A lone tyrosine, with its flat ring and hydrogen-bonding hydroxyl, stands out among the leucines, prolines and serines of one patch on a phage gp6-like head-tail connector protein. That protein is our target, and its partner is a 72-residue minibinder.

Target sequence: MNAIPTDQGMQHLRADDDDRDYVELLLSAAEDSAAQFMNRRFYADPDLLGEAVLDGTAGVDPIVINPSVRAACLLILGSLYSNREDVVVGAGSTELPLGSRSLLTPYRIGMGV

Starting binder: SNEEEIERLERRLEFLREALRDMMEEAGIGEDVFELDPEDPDFDPNSDEGQAAQLKKAIDEIEEAIEEKRSQ

A model of the two together, with the target as the first chain:
């Protein structure tokens, strides 16, 4: 389940309703990319974060999504949607679009210690 | 092309400016937070002021990129 509603991604892209399932897939990839860059999981609200901690799936130092992380995910989504002929699902630490790295960097853990 | 890249950057810029405006209005914070430096050891990325400063930094980065491409 994505932390960002698919409708928000659709509005951001001004996407055709026929692309809804595709946008949902790309949004999932965008959130995974942000989470991998930060080396931490994030959740839509404190209740979902708490459930993930109890389930043992939250990892180290999980966070609730905030405006910076949300903006970064939507920028990544926009980049993925614009390059759909070249889309490779899978994410990791691939090059992030300009703007997203600076938005995510303050939340990154495990770097430079 | 440069023109297509600039258009993409301008759309990101418009999005980020709207996000910053909305966030600042909801949090009731003013533009003096833009004097904050996200690289300052005392910077708090979990505060509303810190998040506004981060959005502004991302905006500045994109503005610089647009200016650089326009000069080519």
């Amino acid at each position: 389940m994505n932390a960002i509603p698919t409708d928000q991604g659709m509005q951001h892209l001004r996407a055709d309703d026929d692309d809804r399932d595709y946008v949902e897939l790309l949004l999932s990839a965008a959130e995974d990319s942000a989470a991998q860059f930060m080396n931490r999981r994030f959740y839509a609200d404190p209740d979902l974060l708490g459930e993930a901690v109890l389930d043992g799936t939250a990892g180290v130092d999980p966070i609730v999504i905030n405006p910076s992380v949300r903006a970064a995910c939507l920028l990544i989504l926009g980049s993925l949607y614009s390059n759909r002929e070249d889309v490779v699902v899978g994410a990791g630490s691939t090059e992030l679009p300009l703007g997203s790295r600076s938005l995510l960097t303050p939340y990154r853990i495990g770097m430079g210690v | 092309s440069n023109e297509e890249e600039i258009e993409r950057l301008e759309r990101r810029l418009e999005f980020l400016r709207e996000a910053l405006r909305d966030m600042m209005e909801e949090a009731g914070i003013g533009e003096d937070v833009f004097e904050l430096d996200p690289e300052d050891p005392d910077f708090d990325p979990n505060s509303d002021e810190g998040q506004a400063a981060q959005l502004k930094k991302a905006i500045d980065e994109i503005e610089e990129a647009i200016e650089e491409k326009r000069s080519q």

Every structure and binding effect here is computed rather than measured. Each step makes one edit to the baseline, the best binder so far.

Problem: Does editing Ala19 to Phe, in the binder's first helix, improve binding?

Solution: Yes, predicted binding rises sharply. Alanine has no steady contact, whereas the ring rests against the target's Pro67, Arg70 and Ala71. It probably covers surface that a methyl group cannot reach. Phe19 joins the baseline.

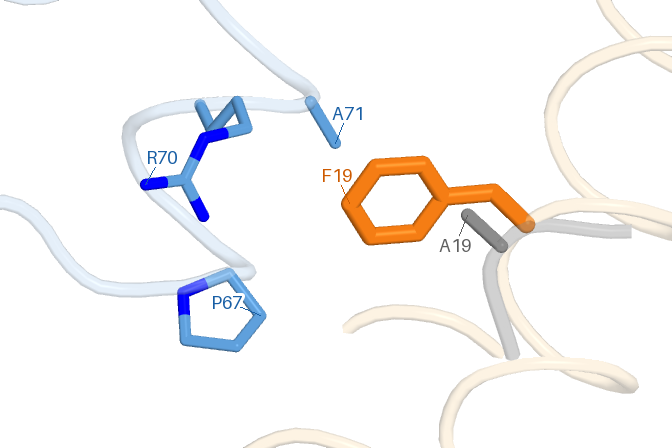
Ala19 to Phe, with the old side chain in gray, the new one in orange, and target Pro67, Arg70 and Ala71 in blue. In every panel, a dashed line is a polar contact in that particular model; a bond that most other predictions lack is treated as absent in the text.

Problem: What does Phe15 to Gln, one turn earlier, do to the strength of the complex?

Solution: It greatly weakens the modelled complex. Phe15 sits against the target's His12, Ala71, Leu74 and Leu75; with glutamine, the binder cannot be placed reliably. A polar amide is presumably a poor match for this mostly greasy patch. Phe15 stays.

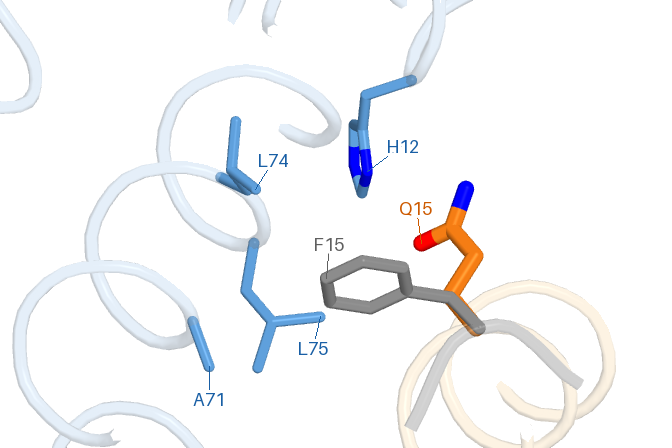
Phe15 to Gln, with target His12, Ala71, Leu74 and Leu75.

Problem: What consequence does Gln51 to His, in the binder's third helix, have?

Solution: Predicted binding becomes stronger. In the baseline, glutamine touches only the target's Asn66. Histidine keeps that contact, adds Pro67 and hydrogen-bonds to Tyr107, although binder Pro45 lets go of target Pro106. A compact polar ring seems to suit a spot offering both packing and hydrogen bonds. His51 is carried forward.

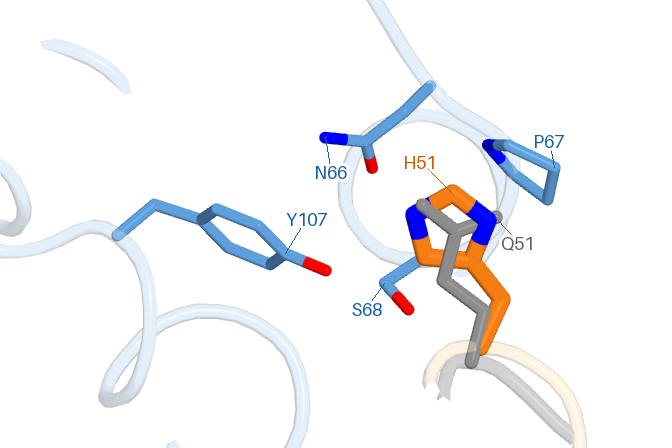
Gln51 to His, with target Asn66, Pro67, Ser68 and Tyr107.

Problem: Should Ala58 to Leu, further along the third helix, count as a gain in binding?

Solution: No, the computed loss is large. Both side chains touch the target's Gly99 and Leu103, but with leucine, binder Leu16, Pro45 and Gln54 lose contacts with target Leu75, Tyr107 and Ser68, respectively. The extra bulk may wedge the surfaces apart. We keep alanine.

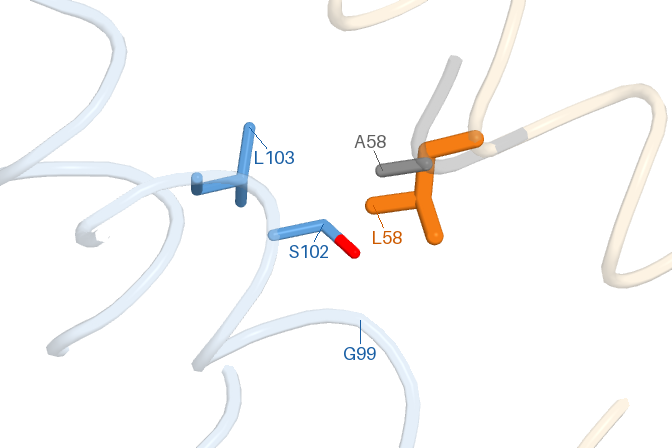
Ala58 to Leu, with target Gly99, Ser102 and Leu103.

Problem: Is His51 to Leu affinity-enhancing, affinity-reducing or neutral?

Solution: It is predicted to be strongly affinity-reducing. Histidine's packing on target Asn66 and Pro67 and its bond to Tyr107 give way to a complex with no trustworthy arrangement. Leucine's side chain cannot hydrogen-bond, which may be the trouble. His51 remains.

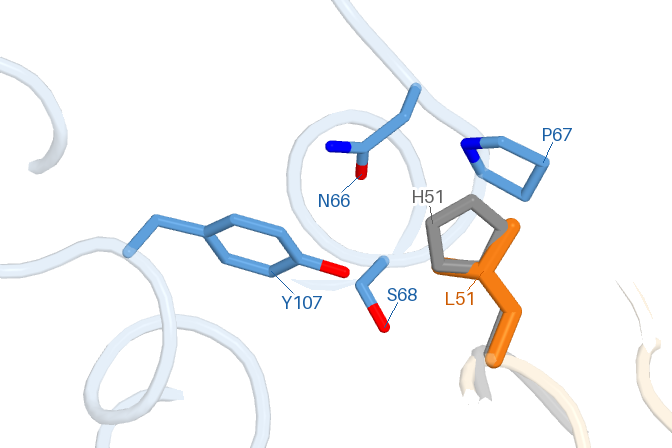
His51 to Leu, with target Asn66, Pro67, Ser68 and Tyr107.

Problem: Does Gln54 to Trp, in the third helix, make the binder hold on better?

Solution: No, predicted binding is far worse. Glutamine hydrogen-bonds to the target's Ser68 and Tyr107 and lies against Pro106 and Tyr107. Tryptophan retains only Pro106, suggesting that its double ring is too large to settle here. The edit is dropped.

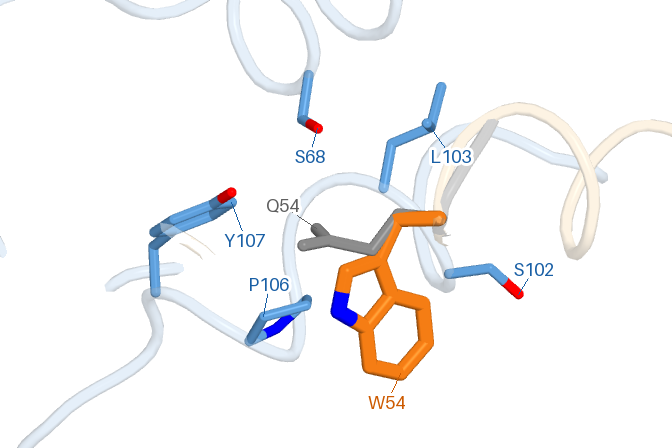
Gln54 to Trp, with target Ser68, Pro106 and Tyr107.

Problem: What does Leu16 to Met, in the first helix, do to the complex?

Solution: It weakens predicted binding. Methionine keeps leucine's contact with target Leu75 and reaches Leu103, but binder Phe15 loses target Ala71. The longer chain may disturb its neighbor's fit. Leu16 stays.

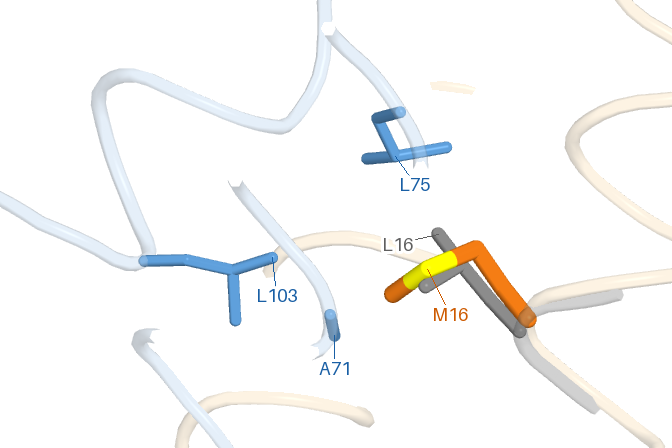
Leu16 to Met, with target Ala71, Leu75 and Leu103.

Problem: How does Gln54 to Leu affect binding?

Solution: Binding is expected to become stronger. Leucine gives up the hydrogen bonds to target Ser68 and Tyr107 while still nestling against Pro106 and Tyr107. Meanwhile, binder His51 picks up a bond to Ser68, and binder Pro45 regains Pro106. A medium-sized hydrophobic group apparently suits these two target rings. Leu54 enters the baseline.

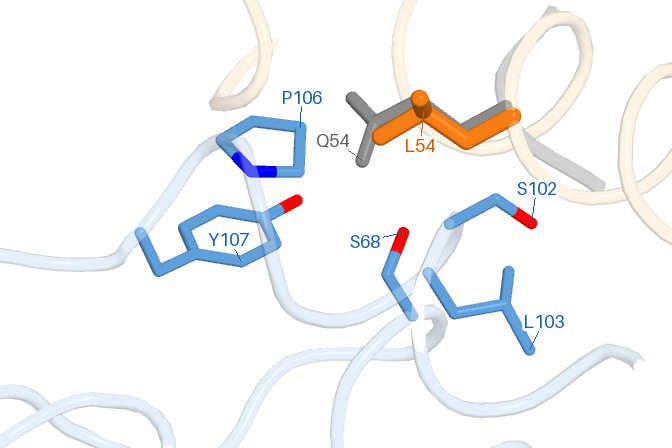
Gln54 to Leu, with target Ser68, Pro106 and Tyr107.

Problem: Is Phe15 to Leu a gain-of-binding edit?

Solution: No, predicted binding falls steeply. Leucine still meets the target's His12 and Leu74 but misses Ala71 and Leu75. Being hydrophobic seems insufficient without the breadth of the ring. We keep Phe15.

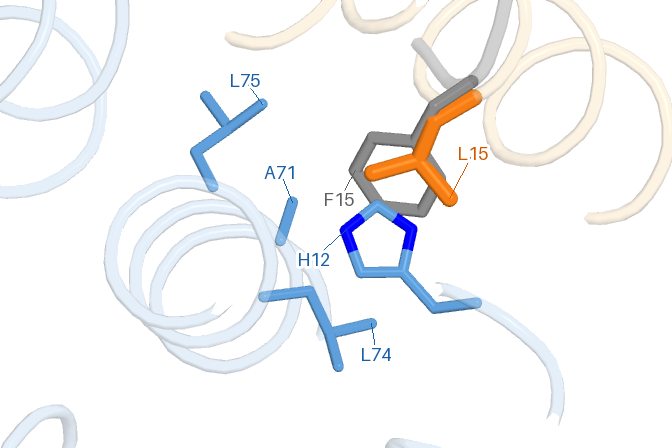
Phe15 to Leu, with target His12, Ala71, Leu74 and Leu75.

Problem: Does Arg12 to Glu, in the binder's first helix, enhance affinity, reduce it or leave it alone?

Solution: The prediction is neutral. Both residues touch target Leu75, and glutamate adds Pro97 and a hydrogen bond to the Gly99 backbone. Binder Leu9 also gains target Leu98. However, binder Phe19, Pro45 and Lys57 lose target Arg70, Pro106 and Ser102, respectively, so the changes may cancel. Arg12 stays.

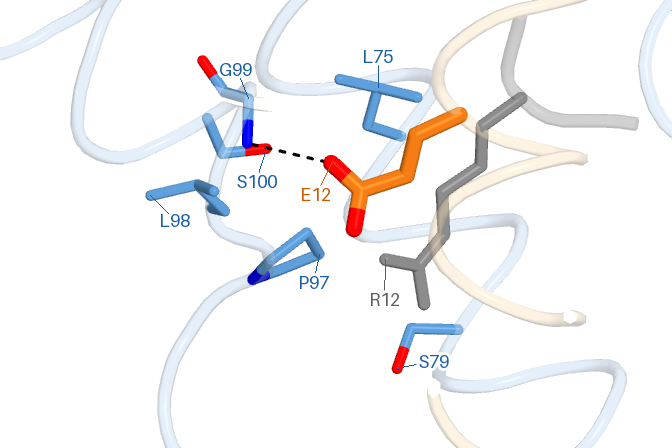
Arg12 to Glu, with target Leu75, Pro97, Leu98 and Gly99.

Problem: Does Asn46 to Tyr, in a binder loop, improve binding?

Solution: No, computed binding stays about the same. Asparagine only grazes the target's Asn66 and Tyr107, while tyrosine leans on Tyr107 and hydrogen-bonds to target Arg40. Binder His51 loses its bonds to Ser68 and Tyr107, plausibly offsetting the gain. The baseline keeps Asn46.

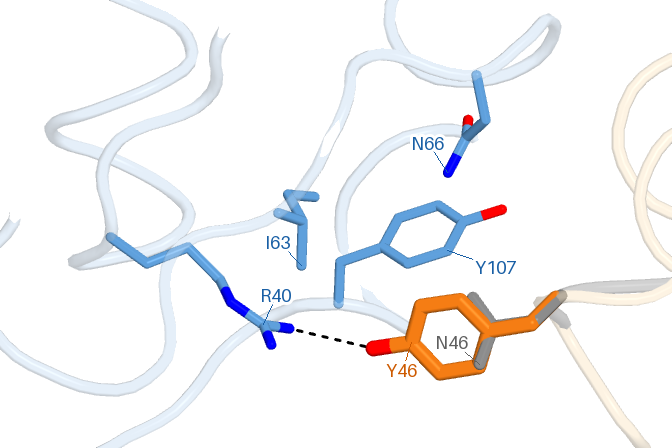
Asn46 to Tyr, with target Arg40, Asn66 and Tyr107.

Problem: What does Phe15 to Val do to the strength of the complex?

Solution: The modelled complex is much weaker. Valine reaches only the target's His12, giving up Ala71, Leu74 and Leu75. Like leucine, it appears too small to span the patch, and the edit is discarded.

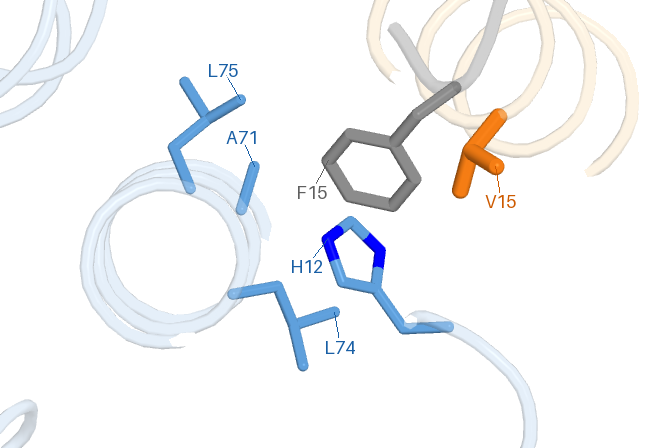
Phe15 to Val, with target His12, Ala71, Leu74 and Leu75.

Problem: What follows from editing Met23 to Phe in the first helix?

Solution: Predicted binding is essentially unchanged. Either side chain rests on the target's Pro67, and the ring finds no additional partner. Met23 remains.

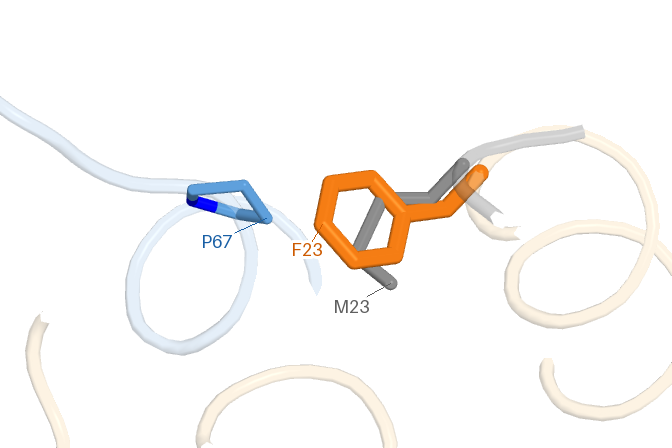
Met23 to Phe, with target Pro67.

Problem: Should Ile62 to Val, in the third helix, count as a gain?

Solution: No, the computed effect is neutral. Valine is one carbon smaller but preserves the contact with target Leu98, which may be all this position needs. Ile62 stays.

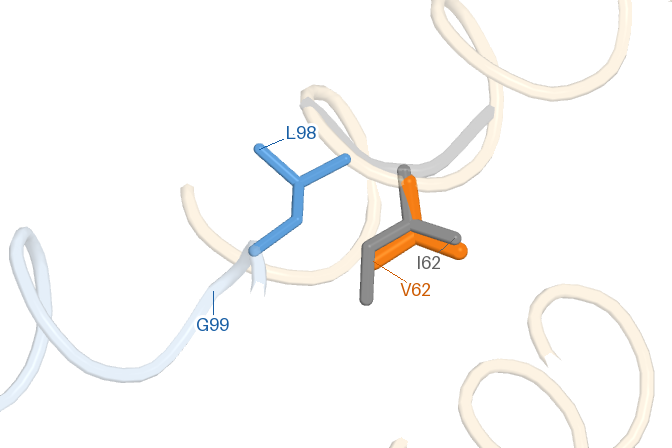
Ile62 to Val, with target Leu98 and Gly99.

Problem: How should we classify Lys57 to Arg, also in the third helix?

Solution: It is neutral for predicted affinity. Lysine lies against the target's Ser102, while arginine hydrogen-bonds to that residue's backbone. With the same charge and the same partner, this looks like an even trade. We keep lysine.

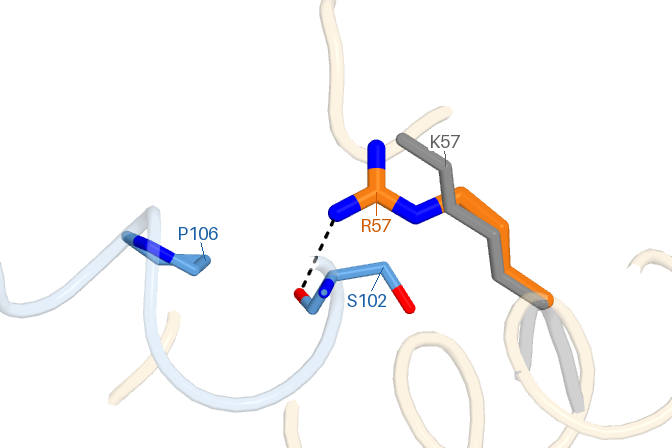
Lys57 to Arg, with target Ser102 and Pro106.

Problem: Does Leu16 to Phe make for better binding?

Solution: No, predicted binding is far worse. Leucine touches only target Leu75, whereas the new ring also covers His12, Ala71 and Leu74. Binder Phe15 then loses Ala71 and Leu75, and binder Arg12 trades Leu75 for hydrogen bonds to the target's Ser82 and Gly78 backbone. The two rings seem to compete for one patch. Leu16 remains.

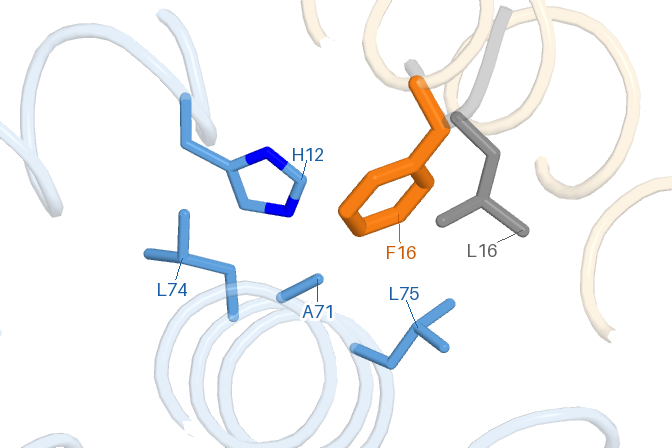
Leu16 to Phe, with target His12, Ala71, Leu74 and Leu75.

Problem: What does Glu67 to Arg, late in the binder's third helix, do to the complex?

Solution: Nothing notable is predicted. Neither residue makes steady contact with the target, so the charge reversal is probably too remote to matter. The baseline is unchanged.

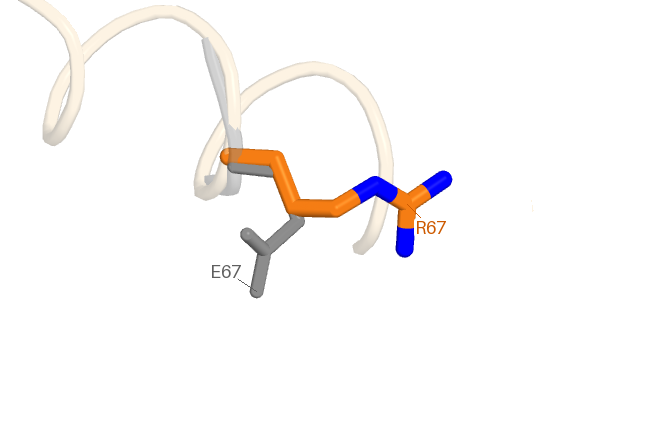
Glu67 to Arg, with no target residue near enough to draw.

Problem: What consequence does Arg12 to Leu have for the binder?

Solution: Predicted binding becomes much weaker. Leucine keeps target Leu75 and adds Ala71, but the binder shifts position, and its Phe15 loses target His12, Ala71 and Leu74. Binder Arg8 now reaches target Leu13 and Ser82, and binder Arg11 bonds to the target's His12 backbone, apparently without compensating. Leucine may draw the helix out of register as it buries itself. Arg12 stays.

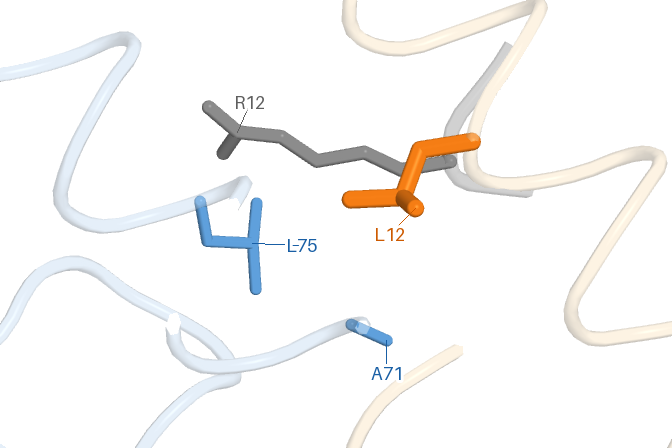
Arg12 to Leu, with the old binder laid onto the new pose beside target Ala71 and Leu75.

The best design combines Ala19 to Phe, Gln51 to His and Gln54 to Leu. It is predicted to bind far better than the starting binder, and its interface is modelled with confidence.

Final binder: SNEEEIERLERRLEFLREFLRDMMEEAGIGEDVFELDPEDPDFDPNSDEGHAALLKKAIDEIEEAIEEKRSQ

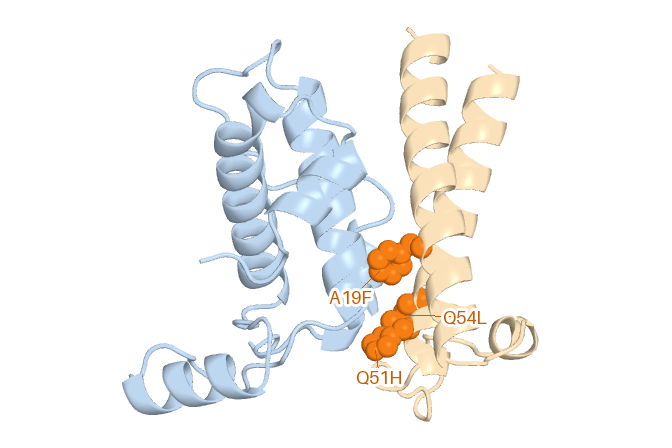
The whole final complex, with the target in pale blue, the binder in pale orange and the side chains that differ from the start as orange spheres.

So what does this target want? On the binder's first helix, the predictions favor two aromatic rings with separate footprints: Phe15 across target His12, Ala71, Leu74 and Leu75, and Phe19 against Pro67, Arg70 and Ala71. Beside them, they favor leucine at binder position 16 and a charged residue, of either sign, at 12.

On the third helix, they favor a polar ring at 51 that hydrogen-bonds to target Ser68 and Tyr107, a medium hydrophobic side chain at 54 against target Pro106 and Tyr107, and a small alanine at 58. Binder positions 23, 46, 57, 62 and 67 each tolerate the one alternative tried.

The predictions argue against giving up the ring at binder position 15, putting leucine at 12 or 51, enlarging 16 or 58, and placing tryptophan at 54. They tend to reward a new contact when it leaves the neighboring side chains well seated.